Designing a minibinder against a ribonuclease P protein component

The target is the protein component of ribonuclease P, the enzyme that trims precursor tRNAs, from a Flavobacteriaceae bacterium. The sequence may cover only one domain.

Target sequence: MTHGLPKDERLKGRHWFGVLFQQGQSIKRFPLKLVHTPVTDTPHNLFGVSVPKRNVPKAVNRNRIKRQIREAYRLNKSLAGTQEFGALFFIYQGRESLPYARIEQAVKDLLMRYAQTKKVVDEA

The site combines a hydrophobic patch, including target Phe17, Leu20, Phe21 and Phe89, with the basic side chains of Arg14, Lys33, Lys53, Arg54, Arg62 and Lys66. The binder has 74 residues and three helices, and its first helix makes most of the contacts.

Starting binder: MTREEIAERFLELFDFDLDQEDSPEGIEEVFAEFSAALERLAESGQITEAEARDVRRIMREDVDLYKEELAEAQ

Structure prediction before any mutation:
Amino acid sequence: MTHGLPKDERLKGRHWFGVLFQQGQSIKRFPLKLVHTPVTDTPHNLFGVSVPKRNVPKAVNRNRIKRQIREAYRLNKSLAGTQEFGALFFIYQGRESLPYARIEQAVKDLLMRYAQTKKVVDEA
Amino acid sequence: MTREEIAERFLELFDFDLDQEDSPEGIEEVFAEFSAALERLAESGQITEAEARDVRRIMREDVDLYKEELAEAQ
């Protein structure tokens, strides 16, 4: 079993601009925001991450944070559920680097809340 | 969404698309596409012309930095 983040599970940025811009819903758990929208043409979720330059000016810090978020997602992506997949766009909202444990806790919380959002919609 | 929220999400998606490019040419293509989209937002009144100019300035600064980062990775 691979714990990787395969290319087919990654958001293709230009493809998703219009949909995420207009239709994306968001949930927050500091230091992360998750913007998400349903997908219907893949057998899995799609992952993307942004660390805005306005929040984290230095590239080395942005790259470290992106790696932390990707690792946390890779290890915990099953928490998003196994049905009704989505494009999952994580955005870092902090101004400085944080310990990996803080990043992982936020990713896990957001994925679990995302999965619960889908259950509420299904029951309605 | 407020004008501030529109500008914020626009820049978040811009940064995301830049991060996926591995060439200066691709980065400039992303800049051109987003500049055209930004112009349309201003023309439709979703943001002001002043806000569009500020966003475009930020976009250019980001492009320059990403291109510099690519060059250093060579």
């Amino acid at each position: 079993m691979t714990h990787g983040l395969p290319k087919d599970e990654r958001l293709k940025g230009r493809h998703w601009f219009g949909v995420l811009f207009q239709q994306g819903q968001s949930i927050k758990r500091f230091p992360l925001k998750l913007v998400h929208t349903p997908v219907t043409d893949t057998p899995h979720n799609l992952f993307g991450v942004s660390v805005p330059k306005r929040n984290v000016p230095k590239a080395v810090n942005r790259n470290r944070i992106k790696r932390q978020i990707r690792e946390a997602y890779r290890l915990n992506k099953s928490l998003a559920g196994t049905q009704e997949f989505g494009a999952l766009f994580f955005i870092y909202q902090g101004r400085e680097s944080l310990p990996y444990a803080r990043i992982e806790q936020a990713v896990k919380d957001l994925l679990m809340r995302y999965a619960q959002t889908k259950k509420v919609v299904d029951e309605a | 969404m407020t004008r501030e929220e529109i500008a914020e999400r626009f820049l978040e998606l811009f940064d995301f698309d830049l991060d996926q490019e591995d060439s200066p040419e691709g980065i400039e293509e992303v800049f051109a596409e987003f500049s055209a989209a930004l112009e349309r937002l201003a023309e439709s009144g979703q943001i002001t012309e002043a806000e569009a100019r500020d966003v475009r300035r930020i976009m250019r600064e980001d492009v320059d930095l990403y291109k510099e980062e690519l060059a250093e990775a060579q």

All structures and outcomes here are computed, so every statement about binding is a prediction and not a measurement. Each round makes one mutation in the binder and compares it with the reference, the best design so far.

Round 1 tries Asp62Pro in the third helix, where the aspartate rests against target Lys53. The mutation is expected to hurt binding. The proline's position is uncertain, but its tendency to disrupt helices is a plausible cause.

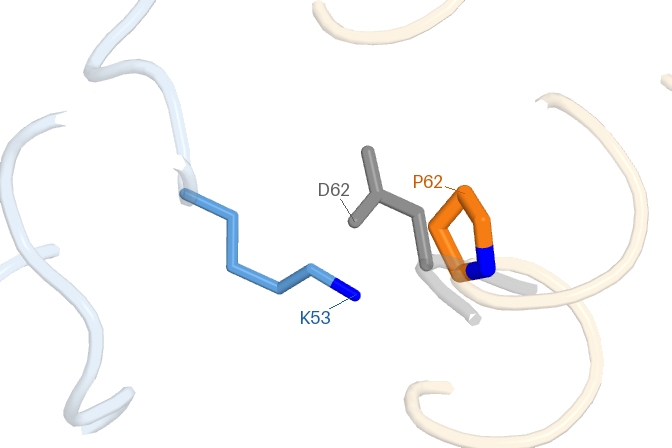
Asp62Pro near target Lys53, with the old side chain gray, the new one orange and target residues blue. Here and below, any dashes link polar atoms that lie close in one sampled model; the text counts only contacts that most of the models share.

Round 2, Glu33Asp, shortens a second-helix side chain that forms a salt bridge with target Arg14. Predicted binding stays about the same. The aspartate cannot be placed reliably, so whether the bridge survives is unclear.

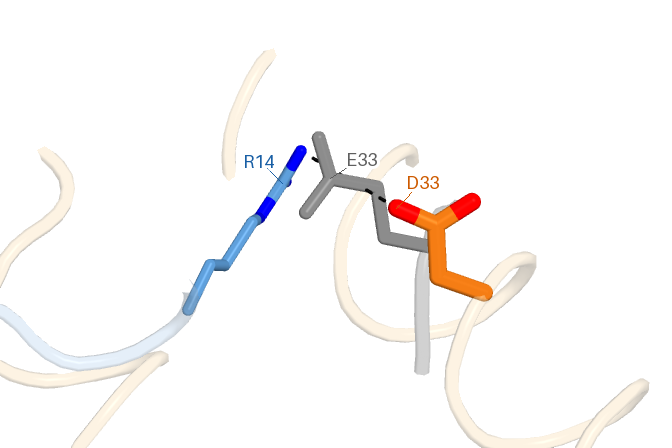
Glu33Asp beside target Arg14.

In round 3, Glu29Gln removes the charge from another second-helix partner of target Arg14. Little change is expected. The glutamine makes no lasting contact, and binder Asp15 loses its hydrogen bond to target Ser50. Binder Glu21 and Glu33 also pair with Arg14, which may make this bridge redundant.

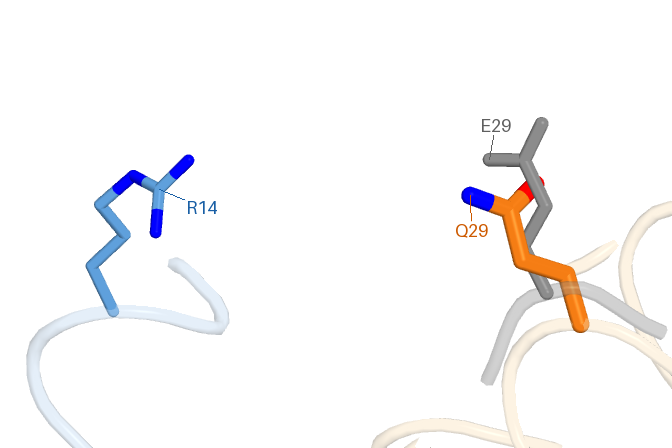
Glu29Gln beside target Arg14.

Round 4 makes Asp17Val in the first helix. The aspartate lies against target Gly13 and Arg14 and hydrogen-bonds to the Arg14 backbone. This is expected to help greatly, and it becomes the reference. Valine keeps the packing without the hydrogen bond, probably suiting a sheltered spot where stripping water from a charge is costly. Elsewhere, binder Asp15 trades target Ser50 for a salt bridge with Arg54, and binder Gln20 gains a hydrogen bond to the target's Leu11 backbone.

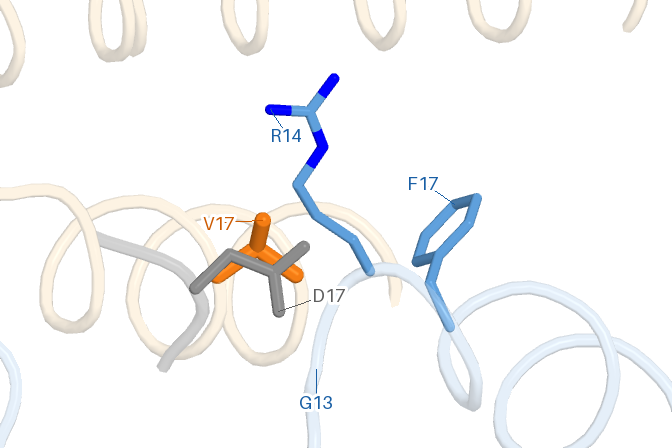
Asp17Val with target Gly13, Arg14 and Phe17.

Round 5, Asp15Ile, replaces the first-helix acid now paired with target Arg54. It is expected to hurt. Isoleucine only grazes target Ser50, Pro52 and Arg54, and binder Ile58 loses contact with Arg54. A polar interaction seems to have been exchanged for very little packing.

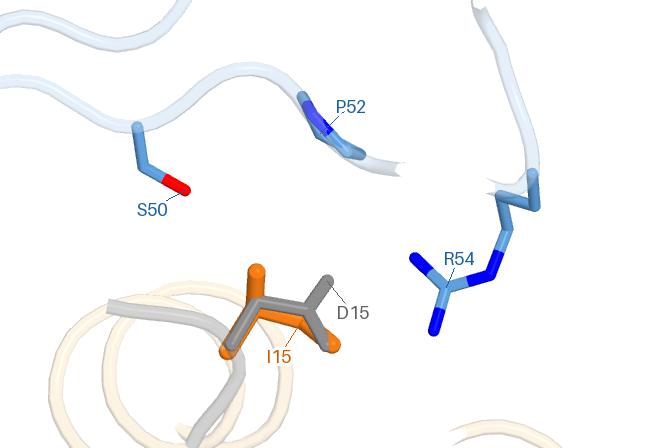
Asp15Ile with target Ser50, Pro52 and Arg54.

Round 6 tests Asp19Glu, lengthening the first-helix residue that forms a salt bridge with target Lys66. The prediction is essentially unchanged. Glutamate keeps the bridge, so this reference apparently accommodates either length.

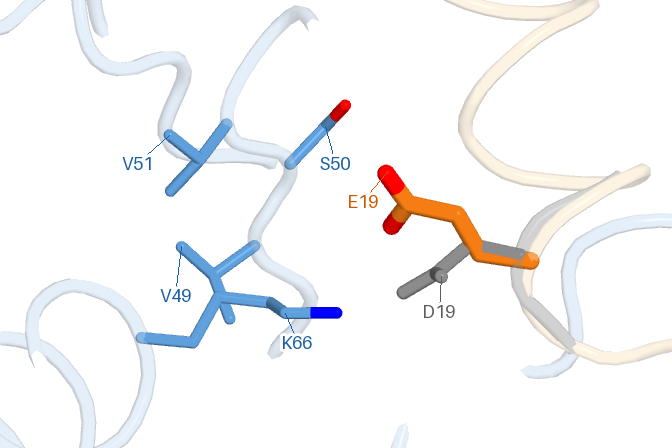
Asp19Glu with target Val49, Ser50, Val51 and Lys66.

Round 7 changes the same partner of target Lys66 with Asp19Trp. This is expected to hurt badly. The tryptophan has no dependable modelled position, although lost charge and added bulk are both reasonable suspects.

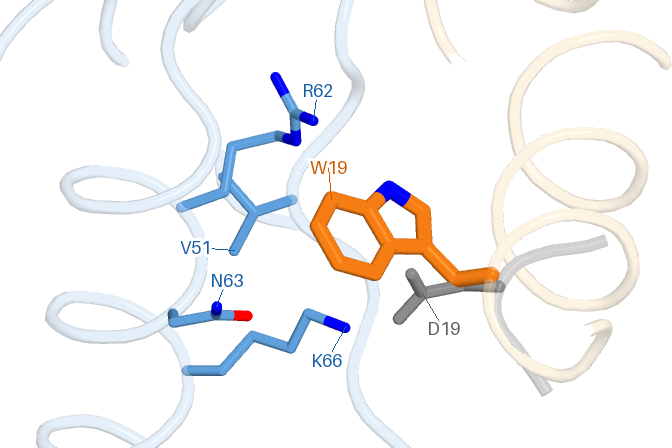
Asp19Trp with target Val51, Arg62, Asn63 and Lys66.

Round 8 returns to binder Glu33 and its bridge to target Arg14, with Glu33Ser. The mutation is expected neither to help nor to hurt. Serine has no regular contact with the target, suggesting that the bridge contributes little.

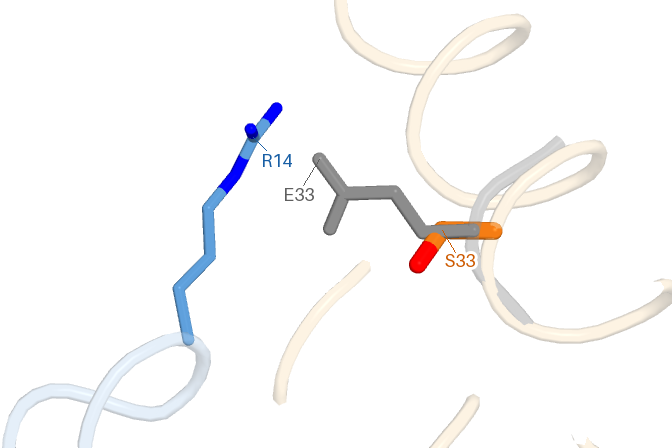
Glu33Ser beside target Arg14.

Round 9 brings Gln20Lys at the end of the first helix, where glutamine hydrogen-bonds to the backbone of target Leu11 and Gly13. The change is expected to hurt considerably. Lysine finds no stable partner, binder Phe16 and Val17 lose contact with target Gly13, and the bridge from binder Asp15 to target Arg54 disappears. A positive charge is probably unwelcome near target Lys12 and Arg14.

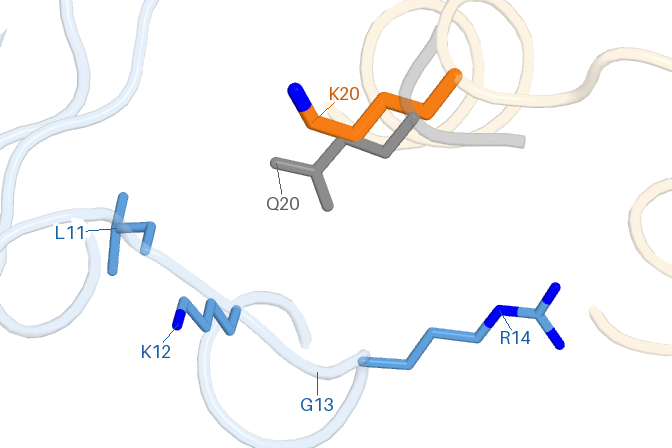
Gln20Lys with target Leu11, Lys12, Gly13 and Arg14.

Round 10, Gln20Glu, replaces the same backbone-binding glutamine with an acid. It is expected to help and is carried forward alongside Val17. Glutamate hydrogen-bonds to the backbone of target Gly13 and Arg14. Binder Asp19 gains a bridge to target Lys53, while binder Asp15 and Glu29 lose theirs to Arg54 and Arg14. A carboxylate accepts hydrogen bonds from backbone NH groups and complements the basic surroundings, which could explain its advantage over both glutamine and lysine.

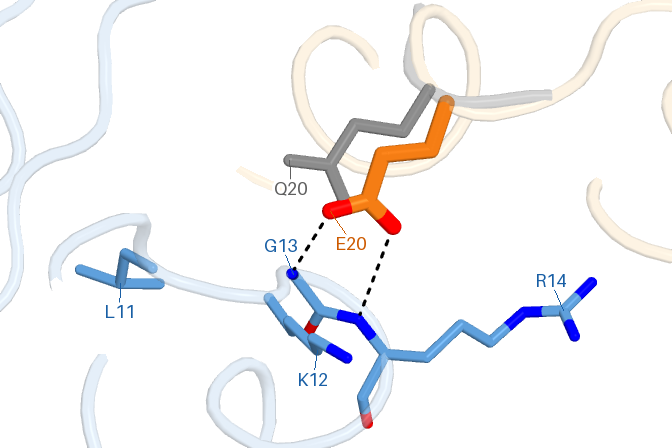
Gln20Glu with target Leu11, Lys12, Gly13 and Arg14.

Round 11 repeats Asp19Glu, now that the aspartate pairs with both target Lys53 and Lys66. This time it is expected to hurt. Both bridges remain, so the contacts do not explain the result. Tolerance for the longer side chain appears to depend on the rest of the design.

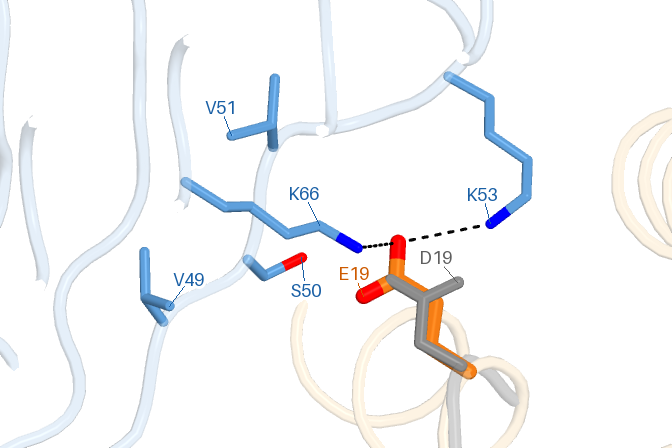
Asp19Glu with target Val49, Ser50, Val51, Lys53 and Lys66.

In round 12, Ala37Phe enlarges a second-helix residue that has no consistent target contact. The mutation is expected to hurt. The ring reaches target Phe17 and Phe21, and binder Glu29 regains Arg14. However, binder Asp19 loses target Lys53 and binder Glu20 loses its bond to the Arg14 backbone, so the bulk may shift the first helix.

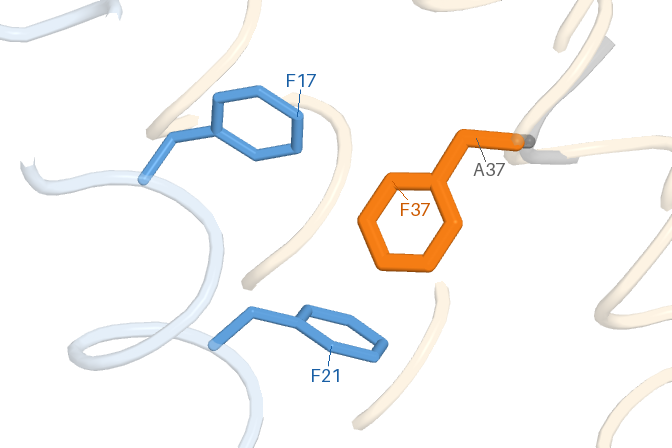
Ala37Phe with target Phe17 and Phe21.

Round 13 retests Glu33Ser on the current reference, where Glu33 still pairs with target Arg14. No appreciable effect is expected. Serine again makes no sustained contact, and binder Glu20 now touches target Lys12. The bridge looks dispensable in this setting too.

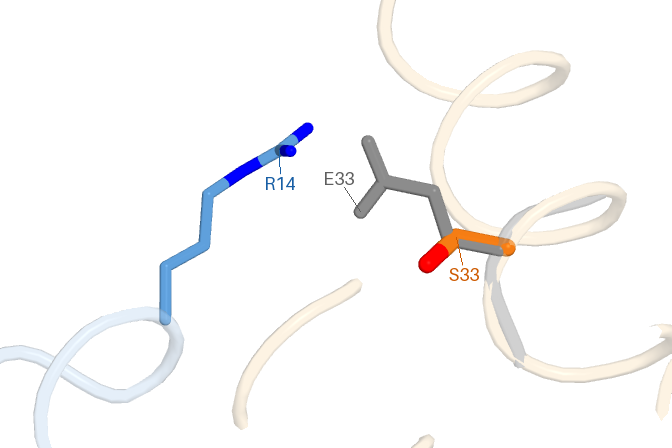
Glu33Ser beside target Arg14.

Round 14, Glu33Val, puts a hydrophobic side chain in place of that same partner of target Arg14. Predicted binding holds level. Valine does not engage the target, consistent with a peripheral position that accepts varied chemistry.

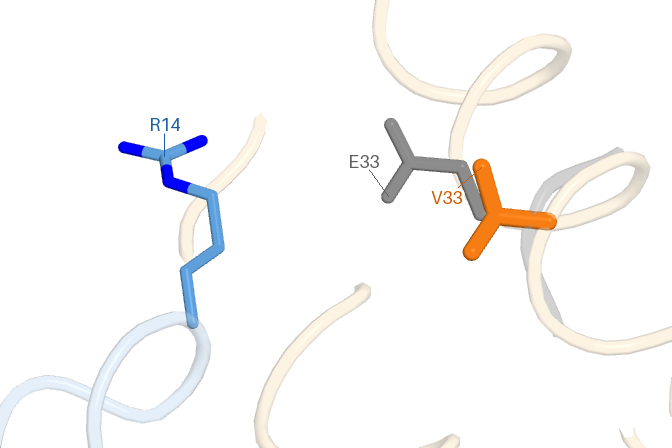
Glu33Val beside target Arg14.

Round 15 makes Glu12Asp in the first helix, where glutamate pairs with target Lys33 and lies against Ile91. The mutation is expected to help, and it joins Val17 and Glu20 in the reference. Aspartate keeps both contacts, adds a bridge to target Arg54 and touches Phe89. Binder Leu11 also meets Arg54, as Ile58 lets go of it. The shorter side chain seems to place its charge where both basic residues can use it.

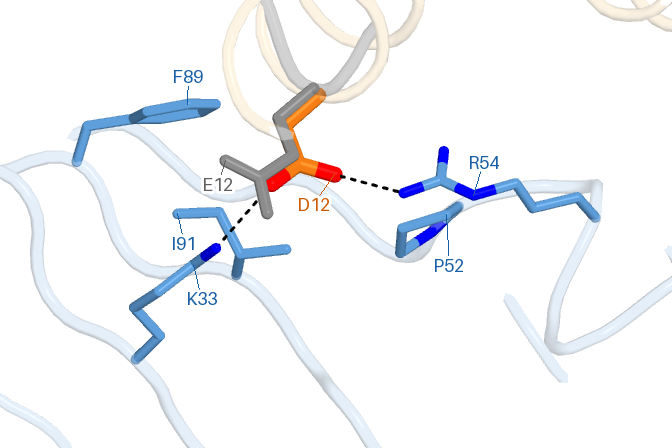
Glu12Asp with target Lys33, Pro52, Arg54, Phe89 and Ile91.

Round 16 tries Asp62Glu at the third-helix contact with target Lys53. It is expected to make little difference. Glutamate keeps that contact and hydrogen-bonds to the target's Arg54 backbone, while binder Leu65 moves from Lys53 to Pro57. These gains and losses may simply balance.

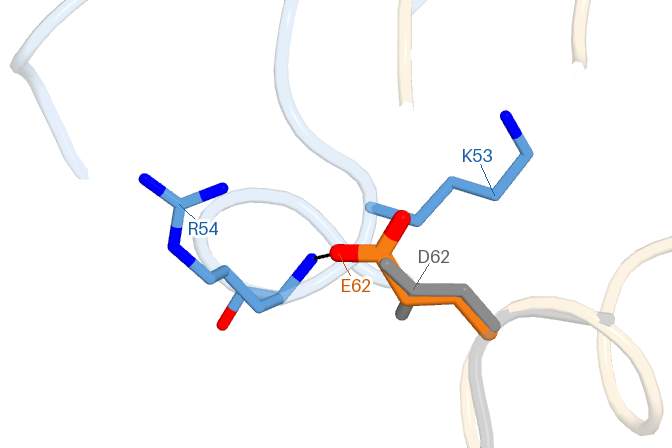
Asp62Glu with target Lys53 and Arg54.

Round 17, Leu18Trp, enlarges a first-helix residue that only brushes target Lys53. The change is expected to hurt severely. Tryptophan settles against Lys53, but binder Leu65 and Tyr66 lose their contacts with it, and binder Asp15 switches from target Ser50 to Arg54. The ring probably crowds the third helix away from the lysine.

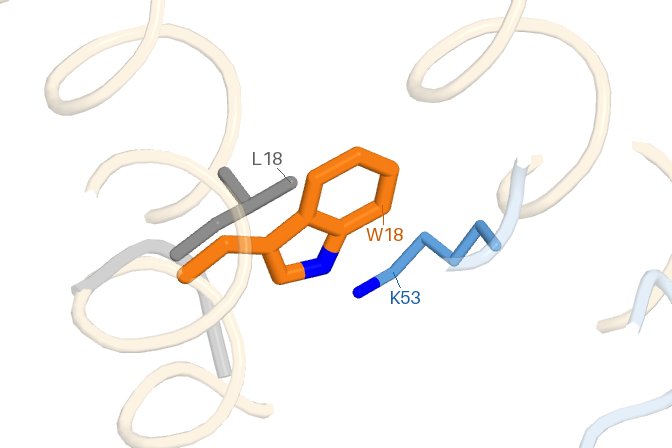
Leu18Trp beside target Lys53.

Round 18 makes Phe16Glu in the first helix, whose aromatic ring lies against target Leu11, Gly13, Gly48, Val49 and Phe89. This is expected to hurt. Glutamate retains only Phe89, and binder Asp12 loses its contact with that residue. The likely cost is an underfilled nonpolar pocket with a charge inside it.

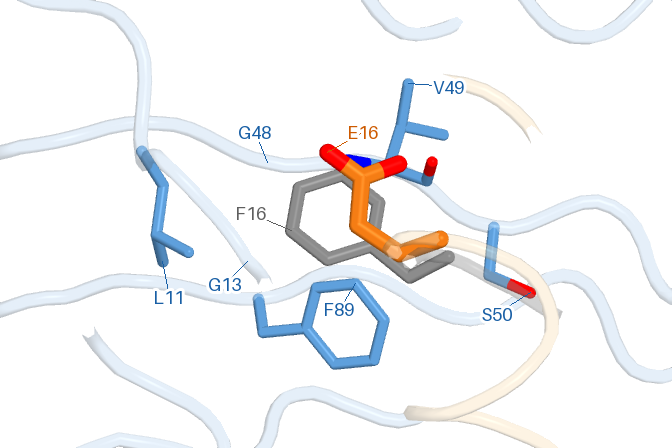
Phe16Glu with target Leu11, Gly13, Gly48, Val49, Ser50 and Phe89.

The best design overall is the round 15 reference, carrying Glu12Asp, Asp17Val and Gln20Glu. It is predicted to bind much better than the starting design, and its interface is modelled with confidence.

Final binder: MTREEIAERFLDLFDFVLDEEDSPEGIEEVFAEFSAALERLAESGQITEAEARDVRRIMREDVDLYKEELAEAQ

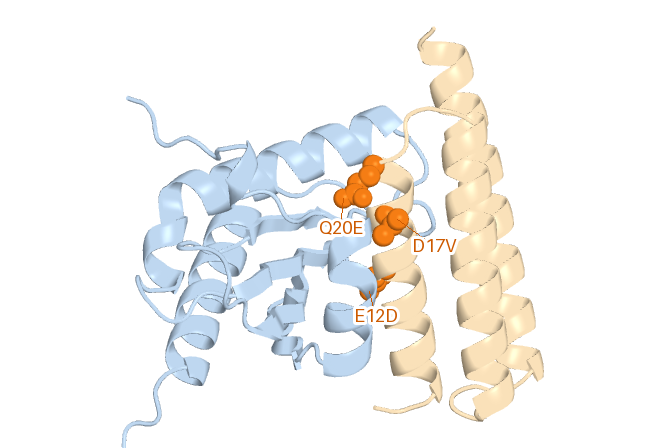
The final complex, with the target pale blue, the binder pale orange and the side chains that differ from the start as orange spheres.

The predictions favor a first helix with a hydrophobic center and carefully placed acids around it. At the center, binder Phe16 fills the pocket by target Leu11 and Phe89, and position 17 prefers nonpolar valine to aspartate against target Gly13 and Arg14. Binder Ile6, Phe10, Leu13, Phe34 and Leu41 cover the patch around target Phe17 and Phe21, and Arg9 bonds to the nearby backbone, though none of these was varied.

Among the acids, the predictions favor aspartate at binder position 12 for target Lys33 and Arg54, at 15 for Ser50 and Lys53, and at 19 for Lys53 and Lys66. Glutamate is preferred at 20, facing the backbone of target Gly13 and Arg14. The bridges from binder positions 29 and 33 appear optional, and 62 accepts either acid.

The changes predicted to weaken binding are large aromatics at binder positions 18, 19 and 37, lysine at 20, isoleucine at 15, glutamate at 16 and proline at 62. Even lengthening Asp19 to glutamate is best avoided once Glu20 is in place.